The starting design was an antibody Fv with both its heavy chain (HC) and light chain (LC) resting against the target, a DUF6824 domain-containing protein from Skeletonema marinoi. All structures and binding outcomes here are computational predictions, not experimental measurements.

Target sequence: MPPPTPIHPPFDNTVDVILRGESGYNVQRSAGNVTFRDVCITLRTSVKAKRLNEDKKKKMCREVMKAITCEGGRFVEYNGTNYVELLDDVALPIIFNQED

Starting design: VH: EVQLQESGPSLVKPSQTLSLTCSVTGDSETIGYHSWIRKFPGNKLEYMGYITQGGRTNYHPSLKSRISITRDTSKNQHYLQLSSVTTEDTATYYCANRSLDYWGEGTLVTVSA VL: DIVLTQSPATLSVTPGDSVSLSCRASQSVDFLLHWYQQKSHESPRLLIKYASQLYSGIPSRFSGSGSGTDFTLSINSVETEDFGMYFCQQMYDNPKTFGGGTKLEIK

Predicted starting complex, target first:
């Protein structure tokens, strides 16, 4: 398989969200990841139901993704060398599994 | 504490280019992208556009042919240029961060012959 | 462009009254709506983000509700420092837009 193409324009921690492949200080403090967590918390707090059905949880995840992409942000992973953009069908399941 | 301050001329003649600078001071760890907003007489607010730290821009469609937002990360500044101004561009101009929780004090720019 | 229509344009109240300000969007903006206060000769001040999240340092008498197209800012027991302009703003789609504002005034 050809190697993944690095993200273009280059990774921008002010808007882009690292979903996997990196952890620690930069993920915790970058404006992109801070915004992502804030949106997730806000949406989860606004829902009164103790459990979300799968359809509602997927809708919430798409709303989170919209909040990021509307501001020019992208969902990426770090592969040890480069940041690579995650397509929606890869990013959504990752976000879905992170939602409690 | 993050602080933003607009600077530039307060009077611009019609057909000239309006140029403003936003200087950011304080802790920059949470900066996000930079925005320009203006408030017209009569309390109407217009979001003009933004620039990310990586240099990607987004502009209000009505301004797209006349607006340029740029930045100098080494000086922690970003800049607004609006060409071919008319009296309808008279407004108070603000810079702000991504979440619009930090705003500059604003600078009134009057476009007058 | 997404149009945000705020009502009423002016709301005259006595300190101690509780009030609700309306913002209606021309299309769904999900939860991506923020509320700002602006007093004379001041910059806008963020009150509520993402429809319902109270911003740090804002008094708890402020609250926000709504999603989709209909949003409400509530002020429980208005204080004298609360008089001024209130704007809603959507972050759902570009261009980002503000409502026309509601003036909260003493009377």
């Amino acid at each position: 398989m050809p190697p993944p193409t690095p993200i273009h324009p280059p990774f921008d921690n002010t808007v882009d969200v690292i979903l996997r492949g990196e952890s620690g200080y930069n993920v915790q403090r970058s404006a992109g990841n801070v915004t992502f967590r804030d949106v997730c918390i806000t949406l989860r707090t606004s829902v009164k139901a103790k459990r979300l059905n799968e359809d509602k949880k997927k809708k919430m995840c798409r709303e989170v993704m919209k909040a990021i992409t509307c501001e020019g942000g992208r969902f990426v992973e770090y592969n040890g060398t480069n940041y690579v953009e995650l397509l929606d069908d890869v990013a959504l399941p990752i976000i879905f599994n992170q939602e409690d | 504490e993050v602080q933003l301050q607009e600077s530039g001329p307060s009077l611009v003649k019609p057909s000239q280019t309006l140029s403003l600078t936003c200087s950011v001071t304080g802790d920059s760890e949470t900066i996000g992208y930079h925005s320009w907003i203006r408030k017209f007489p009569g309390n109407k607010l217009e979001y003009m556009g933004y620039i990310t730290q990586g240099g990607r821009t987004n502009y209000h469609p009505s301004l797209k042919s006349r607006i340029s937002i740029t930045r100098d990360t080494s000086k922690n500044q970003h800049y607004l240029q609006l060409s071919s101004v008319t009296t309808e561009d008279t407004a108070t101009y603000y810079c702000a961060n991504r979440s619009l929780d930090y705003w500059g004090e604003g600078t009134l720019v009057t476009v007058s012959a | 462009d997404i149009v945000l229509t705020q009502s009423p344009a002016t709301l005259s109240v006595t300190p101690g009254d509780s009030v609700s300000l309306s913002c209606r969007a021309s299309q769904s903006v999900d939860f991506l709506l923020h509320w700002y206060q602006q007093k004379s000769h001041e910059s806008p001040r963020l009150l509520i983000k993402y429809a319902s999240q109270l911003y740090s340092g804002i008094p708890s008498r402020f609250s926000g509700s709504g999603s989709g197209t209909d949003f409400t800012l509530s002020i429980n027991s208005v204080e004298t420092e609360d008089f001024g302009m209130y704007f809603c703003q959507q972050m759902y789609d570009n261009p980002k837009t503000f409502g026309g504002g509601t003036k909260l005034e003493i009377k």

Numbering runs sequentially along each chain, and residues without an HC or LC label belong to the target.

HC Thr52, Gln53 and Gly54 hydrogen-bonded to the target loop carrying Asp12 and Thr14. HC Arg56 formed a salt bridge with Asp16, while HC Tyr33, Tyr50 and Arg98 converged on Glu71. The light chain lay across the target's helices, touching Val39, Thr42, Leu43, Glu63, Lys66 and Ala67.

## Trial 1: HC 32

HC glycine 32, which only grazed Thr14 and Ala31, was mutated to histidine. In simulations, the variant was predicted to bind about as favorably as the starting design, which was retained. The histidine packed against Thr14, but contacts elsewhere were both gained and lost, perhaps cancelling out.

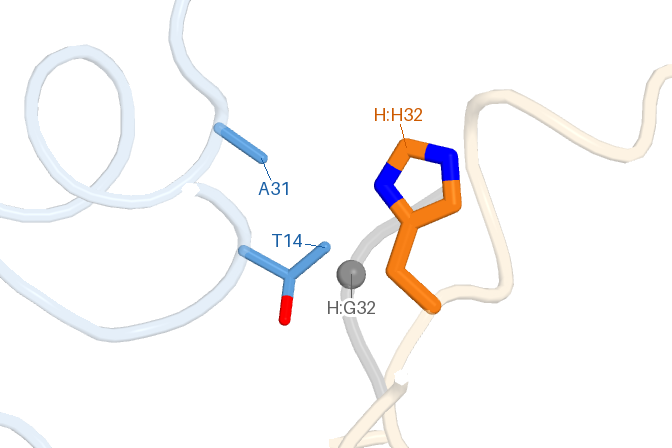
HC glycine 32 to histidine near target Thr14 and Ala31, with the old residue gray, the new one orange and the target blue. Throughout, dashed lines are the polar contacts of just the one model drawn; the text follows the consensus of the predictions, so the two can differ.

## Trial 2: HC 31, 32, 53 and LC 94

HC isoleucine 31 to serine, HC glycine 32 to histidine, HC glutamine 53 to glycine and LC asparagine 94 to arginine came together. The isoleucine had no stable contact, the glycine lay near Thr14, the glutamine packed and bonded there, and the asparagine bonded to Cys70's backbone.

Predicted binding was stronger, and all four were carried forward. HC Gly53 kept the backbone hydrogen bond to Thr14, which HC Ser31 brushed, while HC His32 made no lasting contact. LC Arg94 and Lys96 packed against Cys70. This trial alone could not apportion the credit.

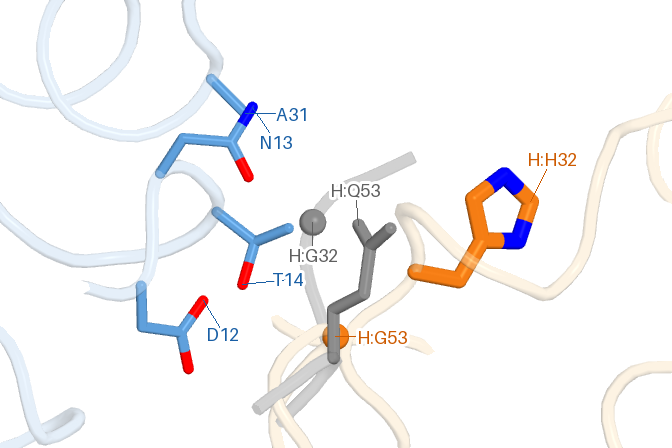
HC glutamine 53 to glycine and HC glycine 32 to histidine, with target Asp12, Asn13, Thr14 and Ala31.

## Trial 3: HC 31, 52, 98 and LC 91

The mutations were HC serine 31 to proline, HC threonine 52 to asparagine, HC arginine 98 to proline and LC methionine 91 to alanine. The serine had brushed Thr14, the threonine bonded to Asp12, the arginine paired with Glu71, and the methionine touched Ala67 and Glu71.

This form was predicted to grip far less tightly and was dropped. It could not be placed reliably on the target. Losing the salt bridge or constraining two loops with proline may have contributed.

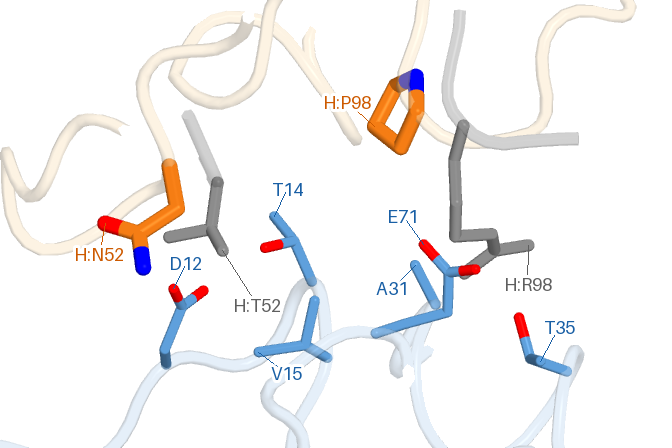
HC arginine 98 to proline and HC threonine 52 to asparagine, with target Asp12, Val15, Thr35 and Glu71.

## Trial 4: HC 33, 54, 56 and LC 30

This trial combined HC tyrosine 33 to glutamine, HC glycine 54 to serine, HC arginine 56 to alanine and LC aspartate 30 to histidine. The tyrosine had covered Val15 and Glu71, the glycine bonded to Asp12, the arginine bridged Asp12 and Asp16, and the aspartate lay between Lys59 and Glu63.

The computed verdict was weaker binding, so none was kept. HC Ser54 and LC His30 added hydrogen bonds to Asp12 and Glu63, respectively. However, HC Gln33 hardly reached the target and HC Ala56 lost contact, which probably outweighed those additions.

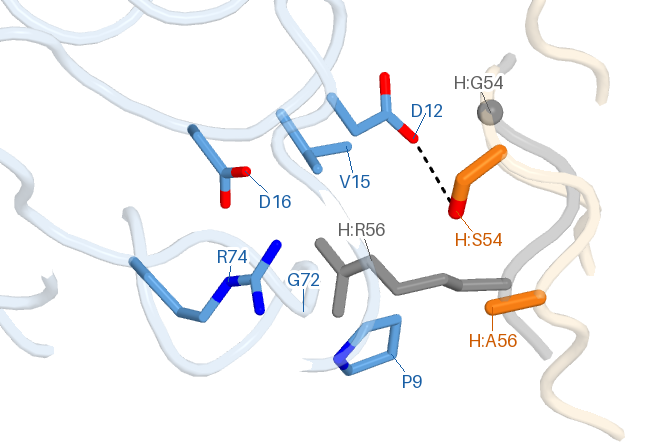
HC arginine 56 to alanine and HC glycine 54 to serine, with target Pro9, Asp12, Asp16 and Arg74.

## Trial 5: LC 52

LC serine 52, in faint contact with Ser46, was mutated to threonine. The model flagged a predicted gain in affinity, and this became the best design so far. The threonine hydrogen-bonded to Ser46, and neighboring LC Gln53 traded a bond to Thr42 for packing against Thr45. Threonine's extra methyl group may have steadied its hydroxyl in a useful orientation.

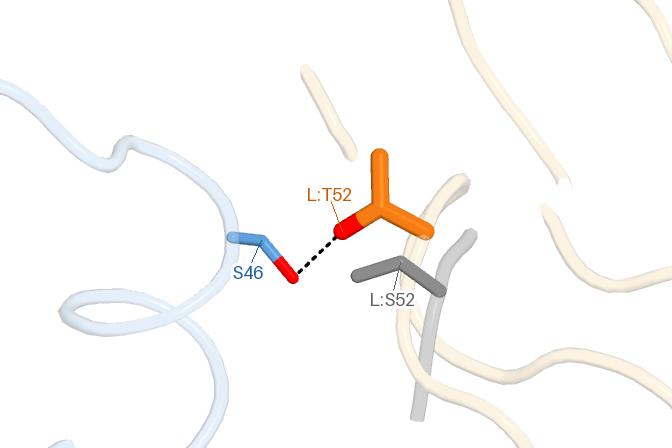
LC serine 52 to threonine beside target Ser46.

## Trial 6: HC 50 and LC 31, 32, 50

The mutations were HC tyrosine 50 to phenylalanine, LC phenylalanine 31 to tyrosine, LC leucine 32 to phenylalanine and LC tyrosine 50 to tryptophan. The HC tyrosine had bonded to Gly72's backbone, while the LC residues together covered Thr42, Leu43, Ser46, Val47, Lys66 and Ala67.

Under these mutations, predicted affinity moved downward, and they were discarded. HC Phe50 lacked the hydroxyl for the Gly72 bond. LC Tyr31 lost contact, LC Phe32 exchanged Leu43 for Glu63, and LC Trp50 lost a backbone bond to Ser46. The larger side chains may have fitted poorly together.

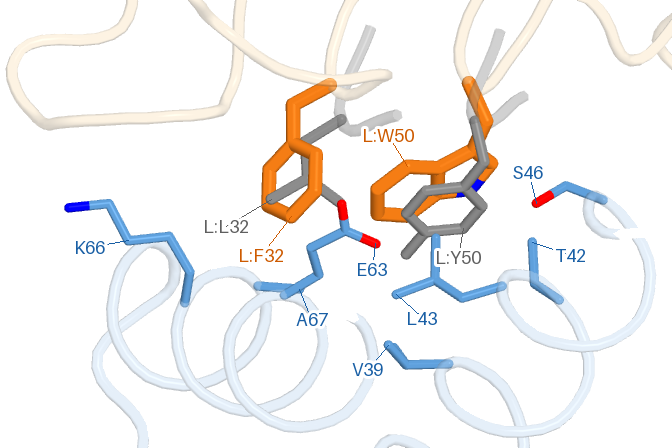
LC leucine 32 to phenylalanine and LC tyrosine 50 to tryptophan, with target Thr42, Leu43, Lys66 and Ala67.

## Trial 7: HC 53, 55 and LC 50, 94

HC glycine 53 to tryptophan and HC glycine 55 to serine joined LC tyrosine 50 to lysine and LC arginine 94 to histidine. The glycines had sat by Thr14 and Asp12, the tyrosine on Thr42 and Leu43, and the arginine on Cys70.

The simulated complex was far less favorable than that of the best design so far, and the set was rejected. No dependable binding arrangement emerged. Crowding the glycine-rich loop and putting a charge against Leu43 were both plausible causes.

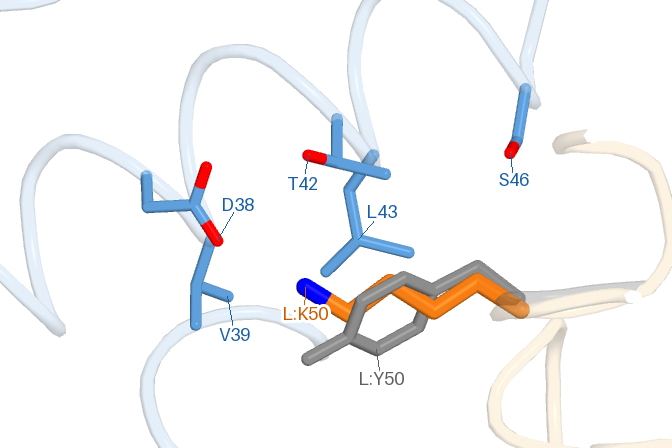
LC tyrosine 50 to lysine, overlaid on the earlier design's pose, with target Val39, Thr42, Leu43 and Ser46.

## Trial 8: HC 53

HC glycine 53, whose backbone bonded to Thr14, was mutated back to glutamine. The variant was predicted to bind much less strongly, so glycine stayed. Glutamine packed against Thr14 but lost the hydrogen bond. Glycine probably let the loop approach closely, and this reversal suggested that it had contributed to the gain in trial 2.

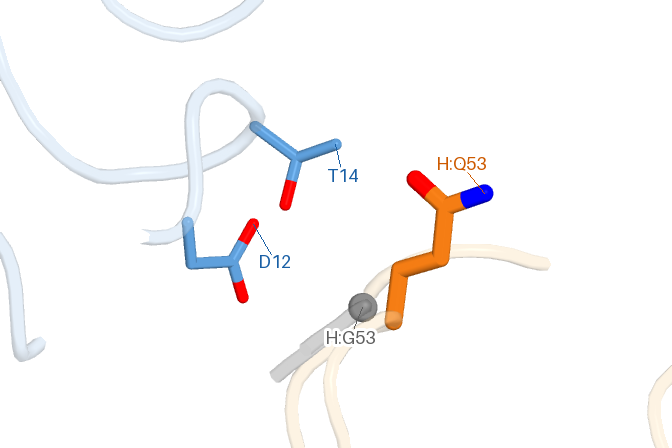
HC glycine 53 to glutamine beside target Asp12 and Thr14.

## Trial 9: LC 91

LC methionine 91, packed against Ala67 and Glu71, was mutated to serine. The serine form was predicted to grip about as tightly and was not adopted. It only skimmed Lys66, Ala67 and Cys70, suggesting that the methionine's packing contributed little.

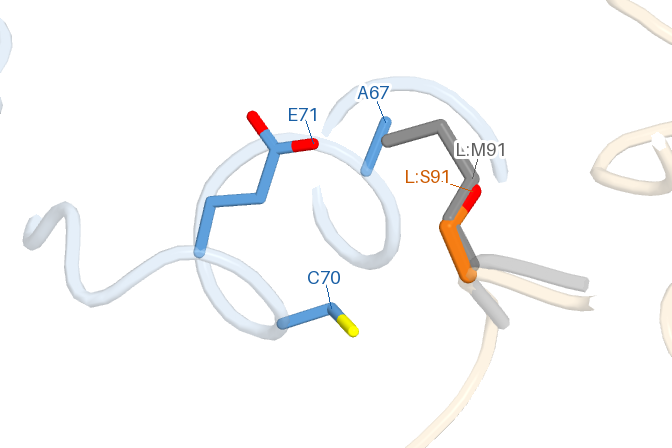
LC methionine 91 to serine, with target Ala67, Cys70 and Glu71.

## Trial 10: LC 32

LC leucine 32, nestled against Leu43, Lys66 and Ala67, was mutated to arginine. The predicted verdict was much weaker binding, and leucine was retained. Arginine kept only the Ala67 contact, and LC Asp30 lost its salt bridge to Lys59. A long, positive side chain probably suited neither the greasy patch nor nearby Lys66.

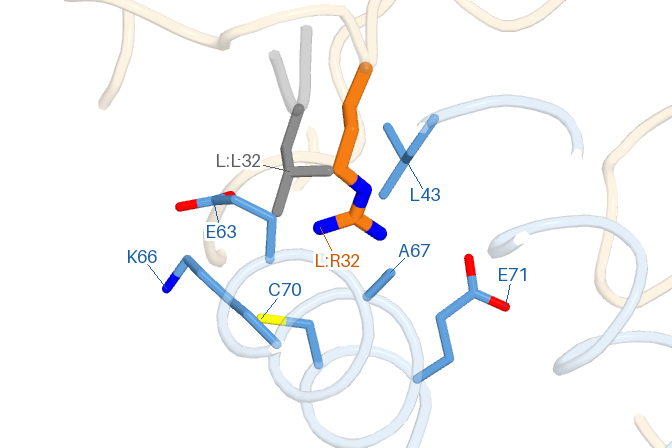
LC leucine 32 to arginine, with target Leu43, Glu63, Lys66 and Ala67.

## Trial 11: HC 98

HC arginine 98, which touched Thr35 and formed a salt bridge with Glu71, was mutated to lysine. The model flagged a predicted loss of affinity, so arginine remained. Lysine kept the bridge and hydrogen-bonded to Thr14, Ala31 and Thr35, but its own packing disappeared, as did HC Tyr33's hold on Glu71. Arginine's broad, flat tip may have organized this cluster in a way that charge alone could not.

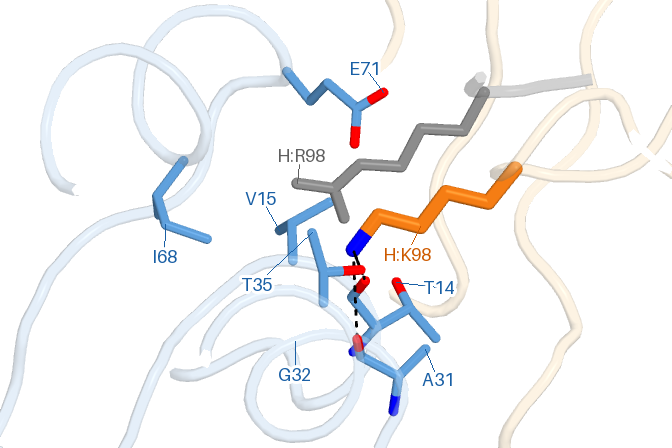
HC arginine 98 to lysine, with target Thr14, Ala31, Thr35 and Glu71.

## Trial 12: HC 33

HC tyrosine 33 was mutated to arginine. The tyrosine had packed against Val15 and Glu71 and bonded to the latter's backbone. Computed affinity moved downward, and the mutation was set aside. Arginine gained a salt bridge to Glu71 but gave up Val15 and the backbone bond, while HC Arg98 lost its packing. A second positive charge apparently could not replace the ring.

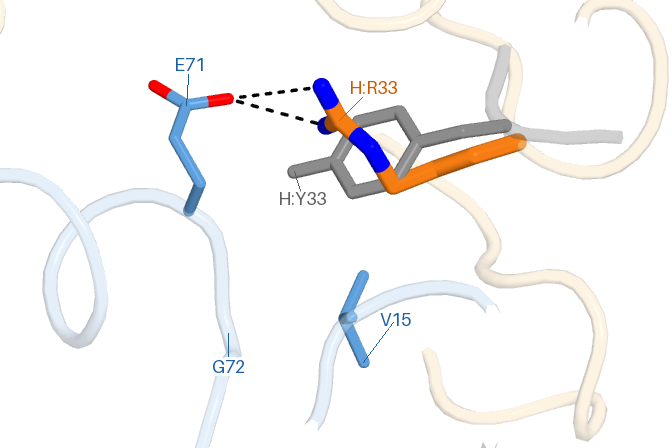
HC tyrosine 33 to arginine, with target Val15, Glu71 and Gly72.

## Trial 13: LC 93

LC aspartate 93, salt-bridged to Lys66, was mutated to glycine. In simulations this variant was predicted to bind less favorably, and aspartate stayed. Glycine made no stable contact, and HC Tyr50 slipped off Glu71 and Gly72, although LC Phe31 gained packing. The charge pair probably helped hold the Fv in position.

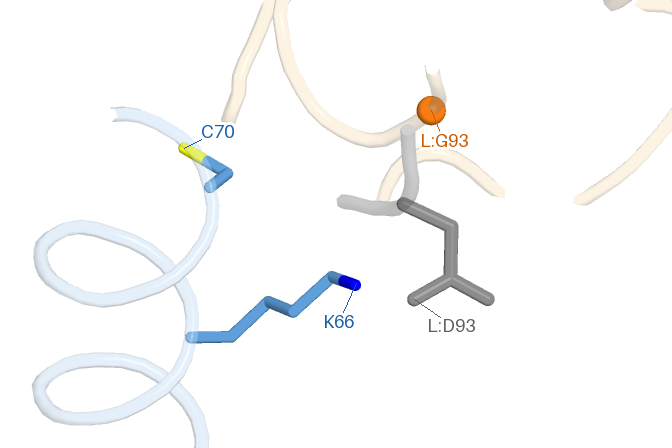
LC aspartate 93 to glycine near target Lys66 and Cys70.

## Trial 14: HC 29, 33, 52 and LC 50

The mutations were HC glutamate 29 to tyrosine, HC tyrosine 33 to aspartate, HC threonine 52 to proline and LC tyrosine 50 to histidine. The glutamate had no persistent contact. The HC tyrosine had touched Val15 and Glu71, the threonine Asp12 and Val15, and the LC tyrosine Thr42, Leu43 and Ser46.

Predicted binding was far weaker, and the set was dropped. The model found no convincing placement. An aspartate facing Glu71 and the loss of threonine's hydroxyl were possible culprits, though neither was tested alone.

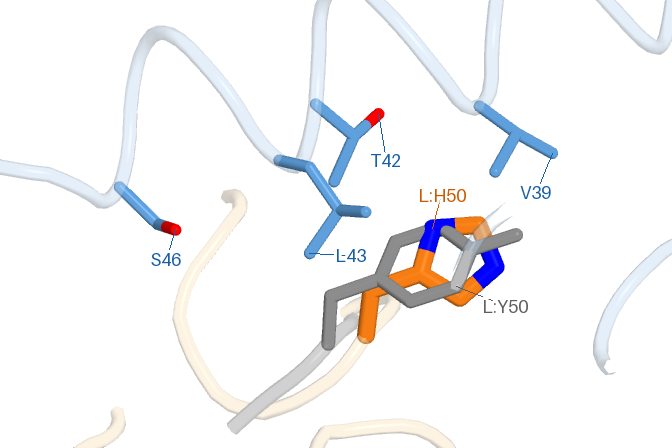
LC tyrosine 50 to histidine, with target Val39, Thr42, Leu43 and Ser46.

## Trial 15: LC 31

LC phenylalanine 31, lying against Ser46 and Val47, was mutated to tryptophan. This form was expected to grip less tightly and was not kept. The larger ring retained Val47 but exchanged Ser46 for Glu63. Tyrosine had lost contact here in trial 6, hinting that phenylalanine fitted better than bigger, more polar rings.

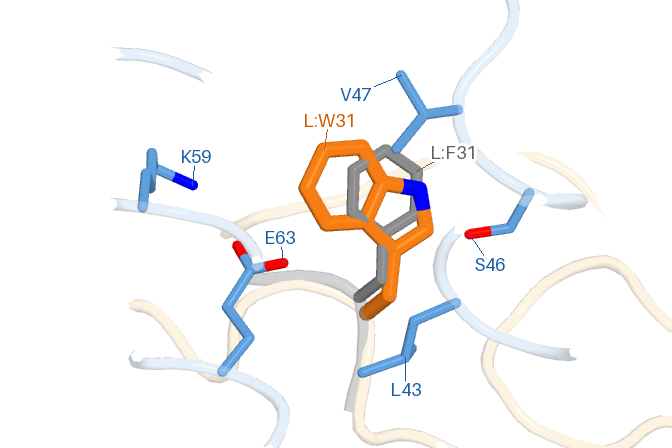
LC phenylalanine 31 to tryptophan, with target Ser46, Val47 and Glu63.

## Trial 16: LC 30

LC aspartate 30 was mutated to glycine. The aspartate had formed a salt bridge with Lys59 while pressing against the like-charged Glu63. The computed verdict was improved binding, and the mutation was kept. Glycine scarcely touched Glu63, and LC Leu32 now packed against that residue. Relieving the repulsion was probably worth more than the lost bridge.

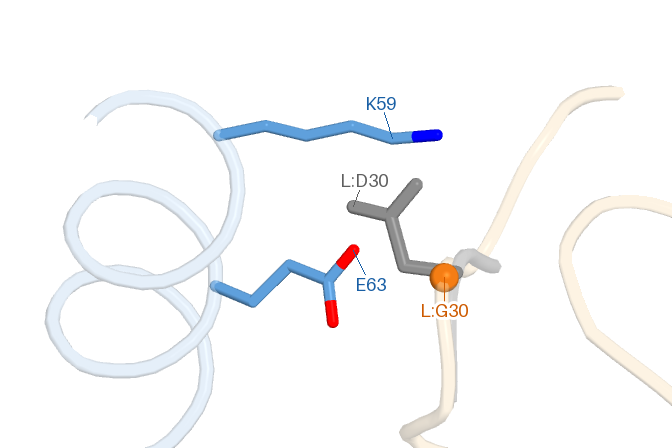
LC aspartate 30 to glycine near target Lys59 and Glu63.

## The resulting design

The trial 16 variant was the overall best, with a confidently modelled interface and far stronger predicted binding than the start. It carried HC Ser31, His32 and Gly53, and LC Gly30, Thr52 and Arg94.

Final design: VH: EVQLQESGPSLVKPSQTLSLTCSVTGDSETSHYHSWIRKFPGNKLEYMGYITGGGRTNYHPSLKSRISITRDTSKNQHYLQLSSVTTEDTATYYCANRSLDYWGEGTLVTVSA VL: DIVLTQSPATLSVTPGDSVSLSCRASQSVGFLLHWYQQKSHESPRLLIKYATQLYSGIPSRFSGSGSGTDFTLSINSVETEDFGMYFCQQMYDRPKTFGGGTKLEIK

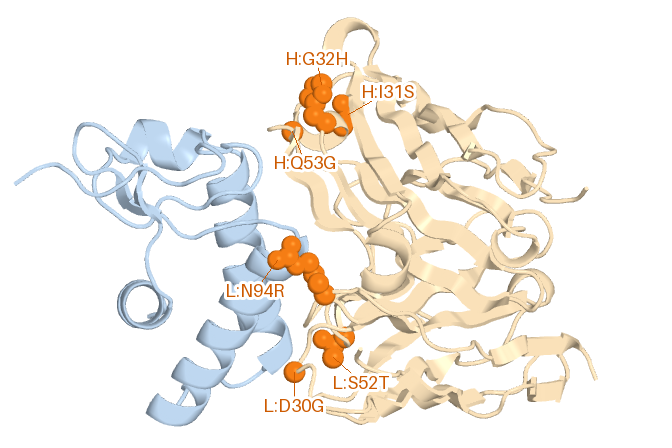
The whole final complex, with the target pale blue, the binder pale orange and side chains differing from the start as orange spheres.

## What the target wants

Around Val15 and Glu71, the predictions favored tyrosine at HC 33 and arginine at HC 98, with HC Tyr50 bonding to Gly72. The loop from Asp12 to Asp16 suited a close approach through glycine at HC 53. HC Thr52 and Arg56 supplied polar partners there, though neither was tested alone.

On the helices, the predictions favored moderately sized hydrophobic residues, LC Phe31 and Leu32, alongside LC Tyr50. They also favored threonine at LC 52 for Ser46 and aspartate at LC 93 for Lys66, while LC 91 tolerated a small residue.

They argued against an acid beside Glu63, arginine at LC 32 or HC 33, lysine at HC 98, glutamine at HC 53 and a larger ring at LC 31.